# Mutating a nanobody against a UDP-glucose/GDP-mannose dehydrogenase domain

The target is a UDP-glucose/GDP-mannose dehydrogenase C-terminal domain-containing protein from Pseudomonadota.

Target sequence: MGQYVADRVARAMMKRGFPVVGSRILVLGLTFKENCPDIRNSKVVDVINALRDYNAIVDVHDPLADPDETKSEYGFSPAQSLPDTSNYEAIVVAVAHREYLDLGAQRLRALGKDGAVLFDVKAVFPKSDSDGRL

Starting nanobody, numbered sequentially: QVQLQESGGGLVQAGGSLRLSCAASGNTDSIIYMGWYRQAPGKEREFVAGIADDRTGYADSVKGRFTISRDNAKNTVYLQMNSLKPEDTAVYYCAAVDEETLRYYWGQGTQVTVSS

Predicted starting complex, target first:
């Protein structure tokens, strides 16, 4: 699962002429399920680790994931606010929190560079609005 | 295996131009991406430009000055570097990615030095 998602994201990035090594990837959502603060048994960590094995720089956002608990459990802390830059080569929607659905695919793409990959792991946006989904 | 050979580096005055070439040989049928990275002394290797089919990507610091292109018949990518600045001084590495393994192959590097 995690390696498969990471491979799909990397392939999509390369087909757009973007790097994978040294690239910036934003992962949205870390909790076990949408709209819930529970981070235990998160499969998103597998995606994050697989992307980091590509030597990508992976930033994680999840306002429901407690930063201290996450650091204790997984060794990193998620951002509580969405970034105000647009320097990501890929955006991966890993958990379908309400705030991501409310923003919509177009606004989420704006967190990345022009032409950035939007990967919709949970398939919650219309198929035409993303560059890959499970 | 894939082997990558860079050429075209050298010493050039600021404002000048250089064209780098990277020839791929070996088992090249499944290469999906080729690109250029660079590394200045004491700095990390950074992305410069990449090409896959007809899609290209550039680092912000080189947009409008550098152009990547590909000759599929020769399995060669080019980096045309115009309006060169001293901060472009680095070893330039060619990179290629195999579709099956998604692993990067690297060339040996070619030195580009831009003097003021």
């Amino acid at each position: 699962m995690g390696q498969y998602v990471a491979d799909r994201v990397a392939r999509a990035m390369m087909k757009r002429g973007f790097p994978v090594v040294g690239s910036r990837i934003l992962v949205l959502g870390l909790t076990f399920k949408e709209n819930c603060p529970d981070i235990r048994n998160s499969k998103v960590v597998d995606v994050i680790n697989a992307l980091r094995d590509y030597n990508a720089i992976v930033d994680v956002h999840d306002p429901l994931a407690d930063p201290d608990e996450t650091k204790s459990e997984y060794g990193f802390s998620p951002a509580q606010s969405l970034p105000d830059t647009s320097n990501y080569e890929a955006i991966v929607v890993a958990v379908a929190h309400r705030e991501y659905l409310d923003l919509g695919a177009q606004r989420l793409r704006a967190l990345g560079k022009d032409g950035a990959v939007l990967f919709d792991v949970k398939a919650v946006f219309p198929k035409s609005d993303s560059d890959g989904r499970l | 295996q894939v082997q990558l050979q860079e050429s075209g580096g050298g010493l050039v005055q600021a404002g000048g131009s250089l064209r780098l070439s990277c020839a791929a040989s070996g088992n090249t049928d499944s290469i999906i991406y080729m690109g250029w990275y660079r590394q200045a002394p004491g700095k990390e290797r950074e992305f410069v430009a990449g090409i896959a089919d007809d899609r290209t990507g550039y680092a912000d610091s080189v947009k409008g000055r550098f152009t990547i292109s590909r000759d599929n018949a020769k399995n060669t990518v080019y980096l045309q570097m115009n309006s060169l600045k001293p901060e472009d001084t680095a070893v330039y590495y060619c990179a290629a990615v195999d579709e099956e393994t998604l692993r990067y192959y690297w060339g040996q590097g070619t030195q580009v030095t831009v003097s003021s």

All structures and binding effects here are computed rather than measured, so they may be mistaken.

## Round 1: G50->L, T56->Q, Y104->F

Q: Could these mutations tighten the binder's hold on the target?

A: No, a looser hold is predicted than for the parent, the best design so far. The parent's Y104, in CDR3, hydrogen-bonds to the backbone of target V20 and V21, while its G50 and T56 only graze the target. Phenylalanine lacks the bonding hydroxyl, but the variant cannot be placed reliably, and any of the mutations could be responsible.

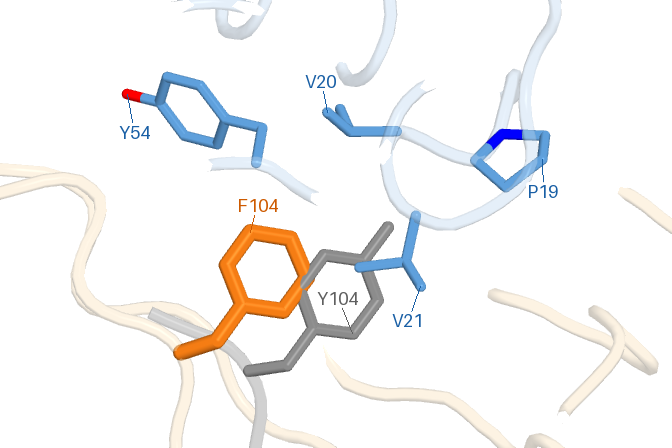
Y104->F beside target V20 and V21, with the old side chain gray, the new one orange and target residues blue. Dashes in these pictures mark polar contacts in a single prediction; the discussion ignores those that don't recur across predictions.

## Round 2: R55->E, E99->S, Y104->D

Q: Are these mutations expected to increase affinity?

A: No; a large decrease is expected, with no dependable binding position. Glutamate at binder 55 removes a positive charge near target R16, but serine cannot keep binder E99's salt bridge to target R11, and aspartate removes the ring against target V21. These losses may outweigh any electrostatic relief.

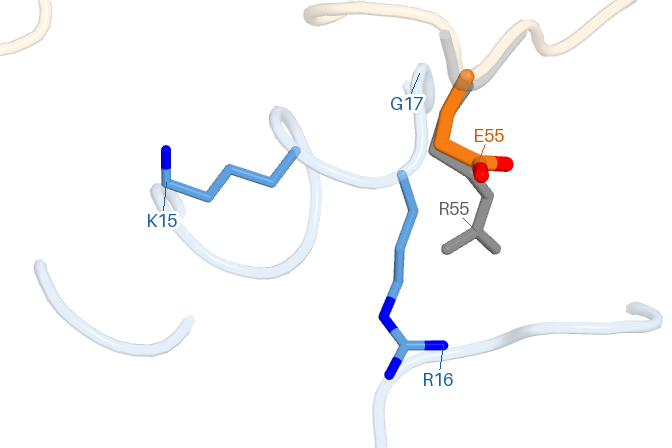
R55->E near target K15 and R16, overlaid on the parent's pose.

## Round 3: Y33->V, G57->Q, Y104->D

Q: In what direction, if any, would these mutations move binding?

A: Sharply downward, by prediction. Binder Y33, in CDR1, lies against target M14, G17 and F18, where a helix gives way to a loop. Removing both tyrosines plausibly strips away too much packing surface, though the new contacts are uncertain.

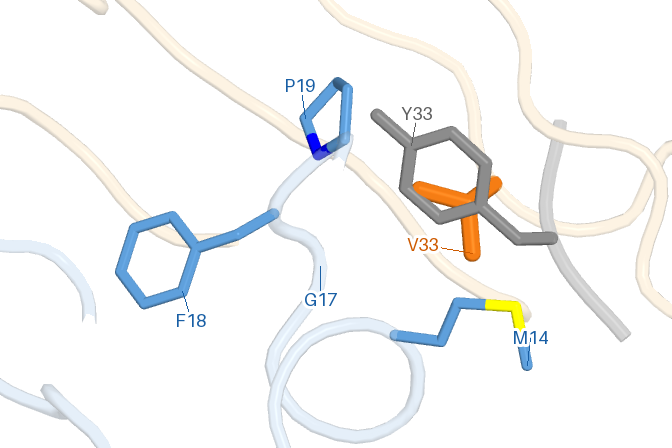
Y33->V with target M14, G17 and F18.

## Round 4: A52->V

Q: How does A52->V look for binding?

A: Poor; predicted binding deteriorates greatly, and no trustworthy complex emerges. Binder A52, in CDR2, rests against K15 on the target helix. Valine adds a branch close to the backbone, and there may be no room for it.

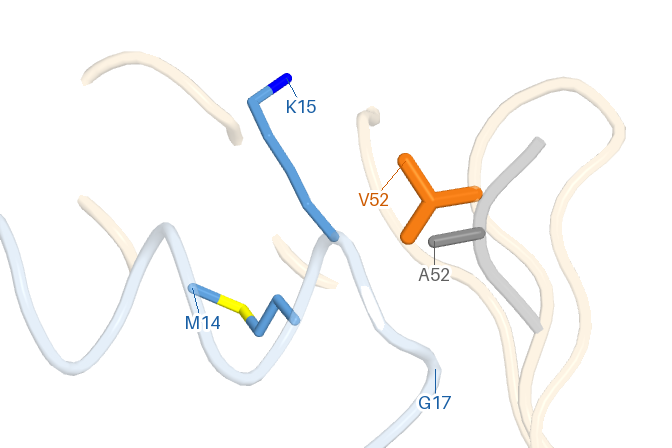
A52->V beside target M14 and K15.

## Round 5: Y33->L, R55->W, L102->E

Q: Could this combination give the binder a tighter hold?

A: No, the modelled hold is far looser. Binder L102 nestles against target D7, R11 and Y54, so glutamate might be repelled by D7. Losing the binder's Y33 ring or adding bulky tryptophan could also hurt, and no reliable structure separates these possibilities.

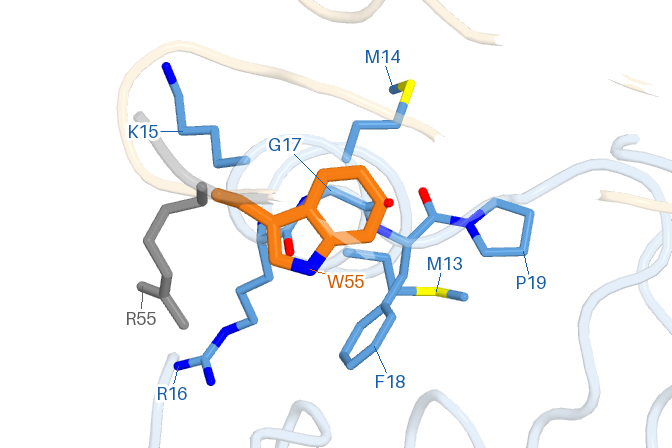
R55->W near target K15, R16 and G17, superimposed on the parent's pose.

## Round 6: Y104->P

Q: Is Y104->P expected to raise affinity?

A: No; a steep drop is expected, and the binder's placement becomes uncertain. Proline can neither reproduce tyrosine's hydrogen bonds nor match its reach toward target V21. It also restricts the backbone and may distort CDR3.

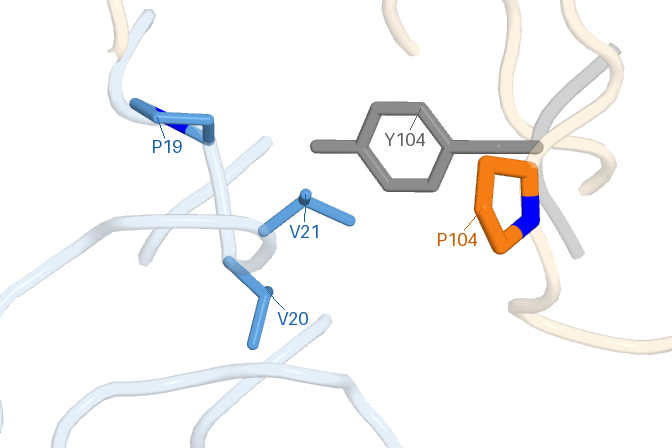
Y104->P with target P19, V20 and V21.

## Round 7: D29->S, G57->A, R103->K

Q: Which way, if any, would these mutations move binding?

A: Upward, by prediction, and all three carry forward. Binder G57 only brushes target R16 and G17, whereas alanine settles against G17 and F18. Binder positions 29 and 103 make no lasting target contact before or after. The added methyl is a plausible cause, although it is not tested alone.

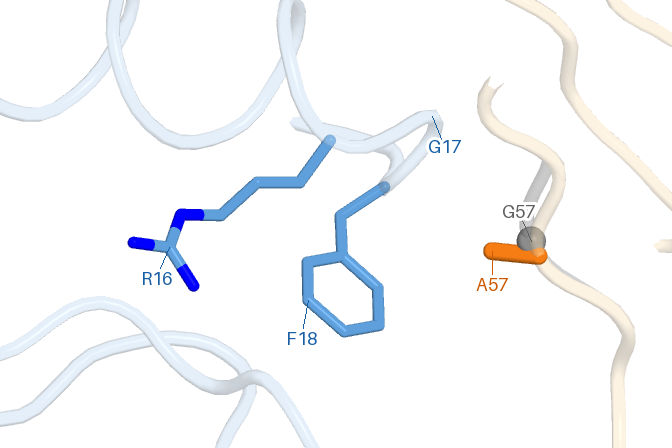
G57->A beside target R16, G17 and F18.

## Round 8: Y33->A, L102->F, Y104->N

Q: How does this set look for binding?

A: Poor; computed binding falls sharply, leaving no credible pose. Alanine and asparagine remove the rings covering target M14 to F18 and V20 to V21, while phenylalanine adds bulk by target D7 and Y54. Both lost packing and crowding could contribute.

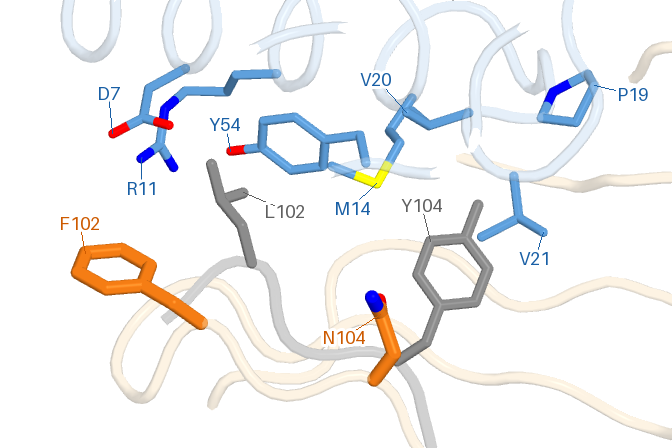
L102->F and Y104->N near target D7, V21 and Y54, overlaid on the parent's pose.

## Round 9: I32->L

Q: Could I32->L tighten the binder's hold?

A: Yes, a tighter hold is predicted, and this becomes the parent. Isoleucine contacts target M14; leucine keeps that contact and also reaches K15. Moving the branch farther from the backbone seems to fit the helix surface better at the same size.

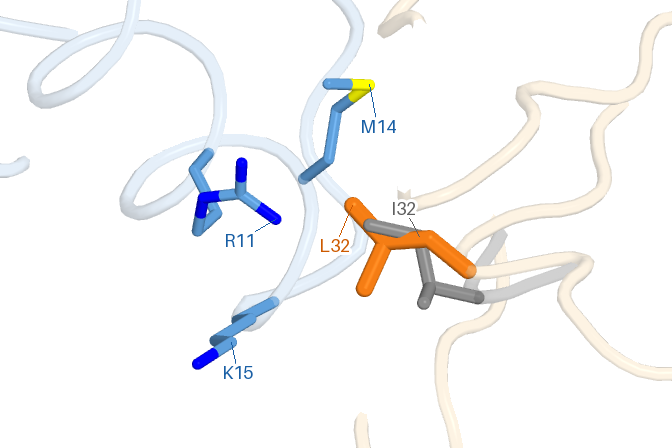
I32->L with target R11, M14 and K15.

## Round 10: Y33->I, A57->Y, L102->N

Q: Are these mutations expected to increase affinity?

A: No; a large decrease is expected, and the new contacts are unresolved. The binder loses its ring by target M14, gains a large one where alanine meets target G17 and F18, and turns polar beside target Y54. Any of these could disrupt packing.

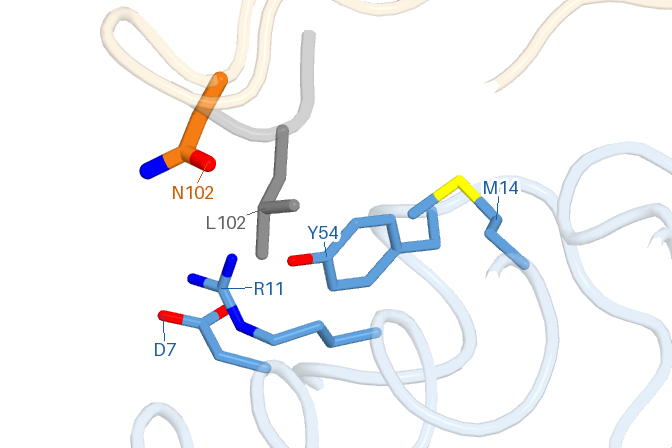
L102->N near target D7, R11 and Y54, superimposed on the parent's pose.

## Round 11: V97->L

Q: In what direction, if any, would V97->L move binding?

A: Far downward in the prediction, with no convincing complex. Binder V97, in CDR3, touches target M14, as do binder L32 and Y33. Leucine is also hydrophobic but longer, so it may overfill this cluster.

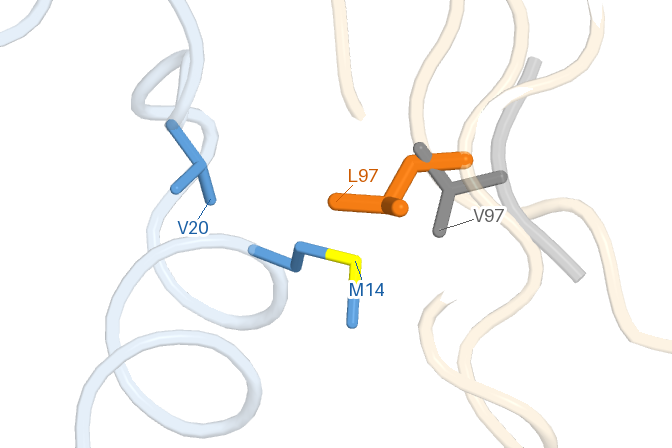
V97->L beside target M14 and V20.

## Round 12: Y104->H

Q: How does Y104->H look for binding?

A: Unremarkable, with predicted binding about unchanged; the parent stays. Histidine still leans on target V21 but loses the backbone hydrogen bonds and V20 packing. Meanwhile, binder Y33 gains a hydrogen bond to the target's G17 backbone, and binder R55 meets target K15 and eases its charge conflict with R16. These shifts may compensate.

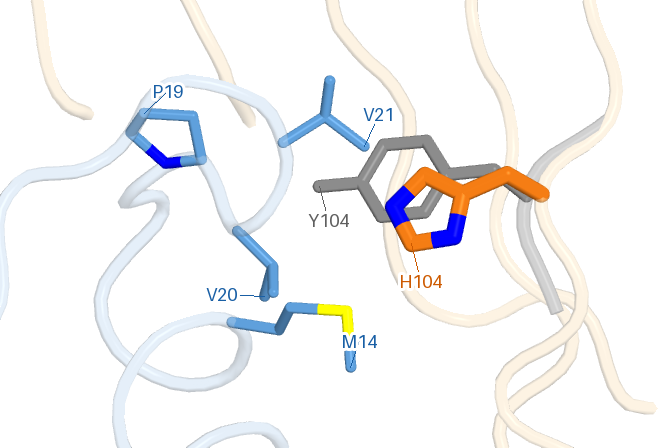
Y104->H with target V20 and V21.

## Round 13: A57->R

Q: Could A57->R give the binder a tighter hold?

A: No, the predicted hold stays similar, so alanine remains. Arginine keeps the packing against target G17 and F18 and adds hydrogen bonds to the backbone of target R16 and D114. The cost of immobilizing and partly dehydrating a long, charged side chain may cancel that gain.

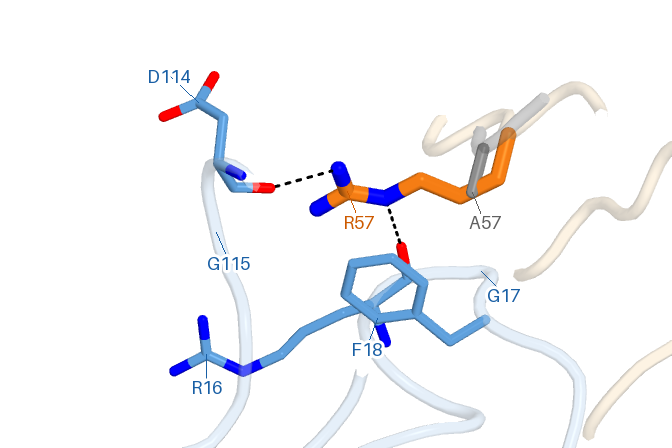
A57->R among target R16, G17, F18 and D114.

## Round 14: Y33->D, G50->Y, T56->E

Q: Is this combination expected to raise affinity?

A: No; a steep fall is expected, with no reliable placement. Aspartate puts a charge where binder Y33 covers target M14 and F18, and tyrosine may not fit where binder G50 skims target G17. Any attraction between the new glutamate and target R16 appears insufficient.

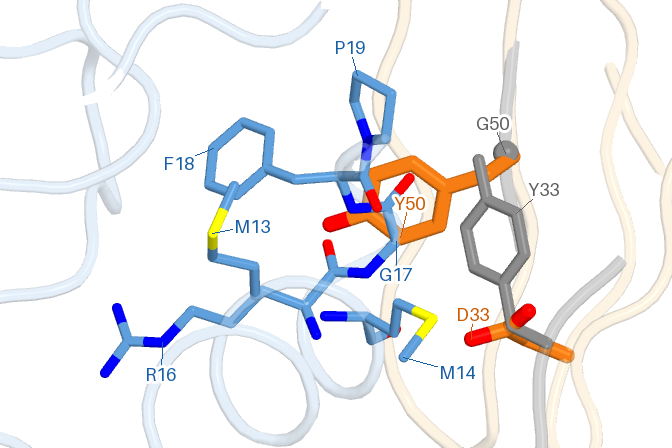
Y33->D and G50->Y near target M14, G17 and F18, overlaid on the parent's pose.

## Round 15: Y33->W, R55->N, A57->R

Q: Which way, if any, would these mutations move binding?

A: Strongly upward, by prediction, and all three carry forward. Tryptophan keeps tyrosine's contacts, extends to target P19 and hydrogen-bonds to the backbone of target G17 and F18. Asparagine stays against target R16 without the charge repulsion and bonds to the target's K15 backbone. Arginine again bonds to target R16 and D114. Since A57->R alone changes little, the gain probably comes from the other mutations or the combination.

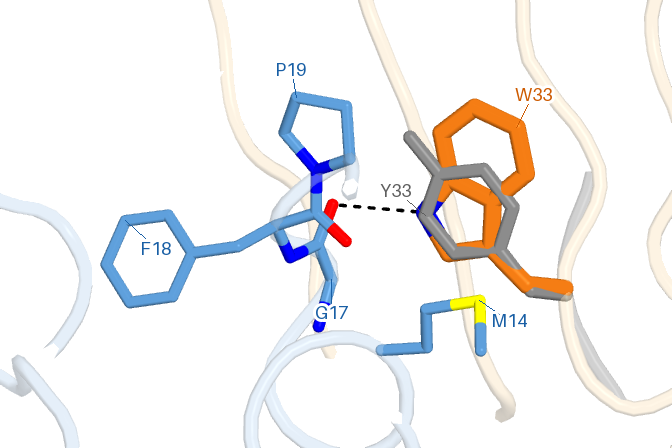
Y33->W with target M14, G17, F18 and P19.

## Round 16: L32->G, N55->Y, R57->Q

Q: How do these mutations look for binding?

A: Unremarkable; computed binding is about the same, and the parent stays. Glycine gives up contact with the target helix, tyrosine loses the bond to target K15, and glutamine keeps the bond to target R16 but not D114. Binder E100 gains a backbone hydrogen bond to target R11, yet the contacts do not fully explain why these losses are tolerated.

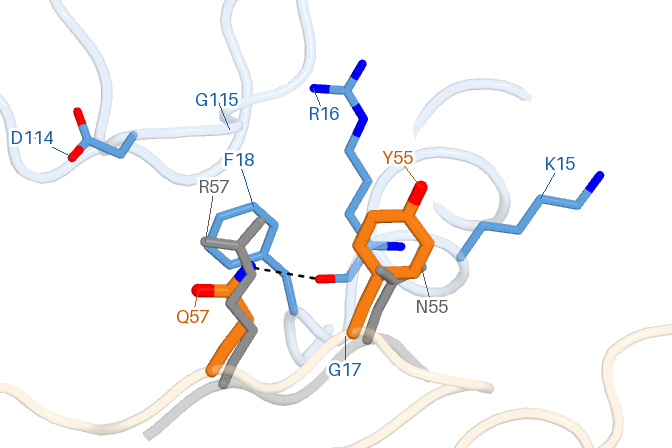
R57->Q and N55->Y near target K15, R16 and D114.

## The final design

The best design comes from round 15 and is predicted to bind far better than the start. It carries D29->S, I32->L, Y33->W, R55->N, G57->R and R103->K.

Final sequence: QVQLQESGGGLVQAGGSLRLSCAASGNTSSILWMGWYRQAPGKEREFVAGIADDNTRYADSVKGRFTISRDNAKNTVYLQMNSLKPEDTAVYYCAAVDEETLKYYWGQGTQVTVSS

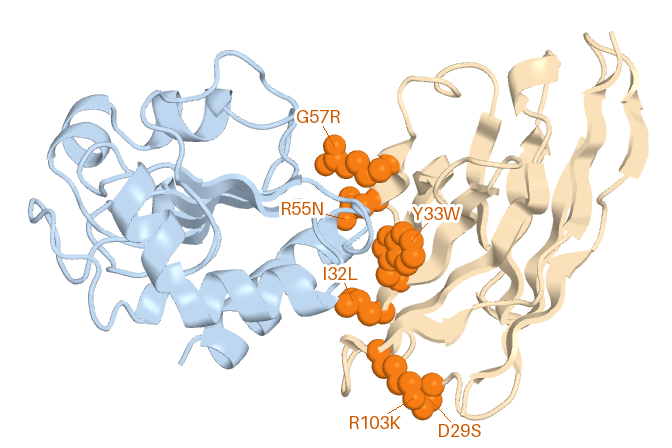
The final complex, with the target pale blue, the binder pale orange and side chains that differ from the start as orange spheres.

## What this target wants

The predictions favor a binder that covers the target helix around M14 and hydrogen-bonds to the backbone of the following loop, G17 to V21. Aromatic rings suit binder positions 33 and 104: tryptophan at 33 in the best design, and tyrosine or histidine at 104. Framework Y37, F47 and W106 support them on the target loop.

Along the helix, the predictions favor leucine over isoleucine at binder 32, small alanine at 52 and compact valine at 97, with E99 and hydrophobic L102 meeting target R11. Binder 55 and 57 seem more permissive: the best design has a neutral side chain at 55 beside target R16, and alanine, arginine or glutamine at 57 can each lie against target G17 and F18.

The predictions argue against extra bulk at binder 52 or 97 and proline at 104. Nonaromatic residues at 33, large ones at 50 and replacements for L102 also look unfavorable, though that evidence comes only from combined mutations.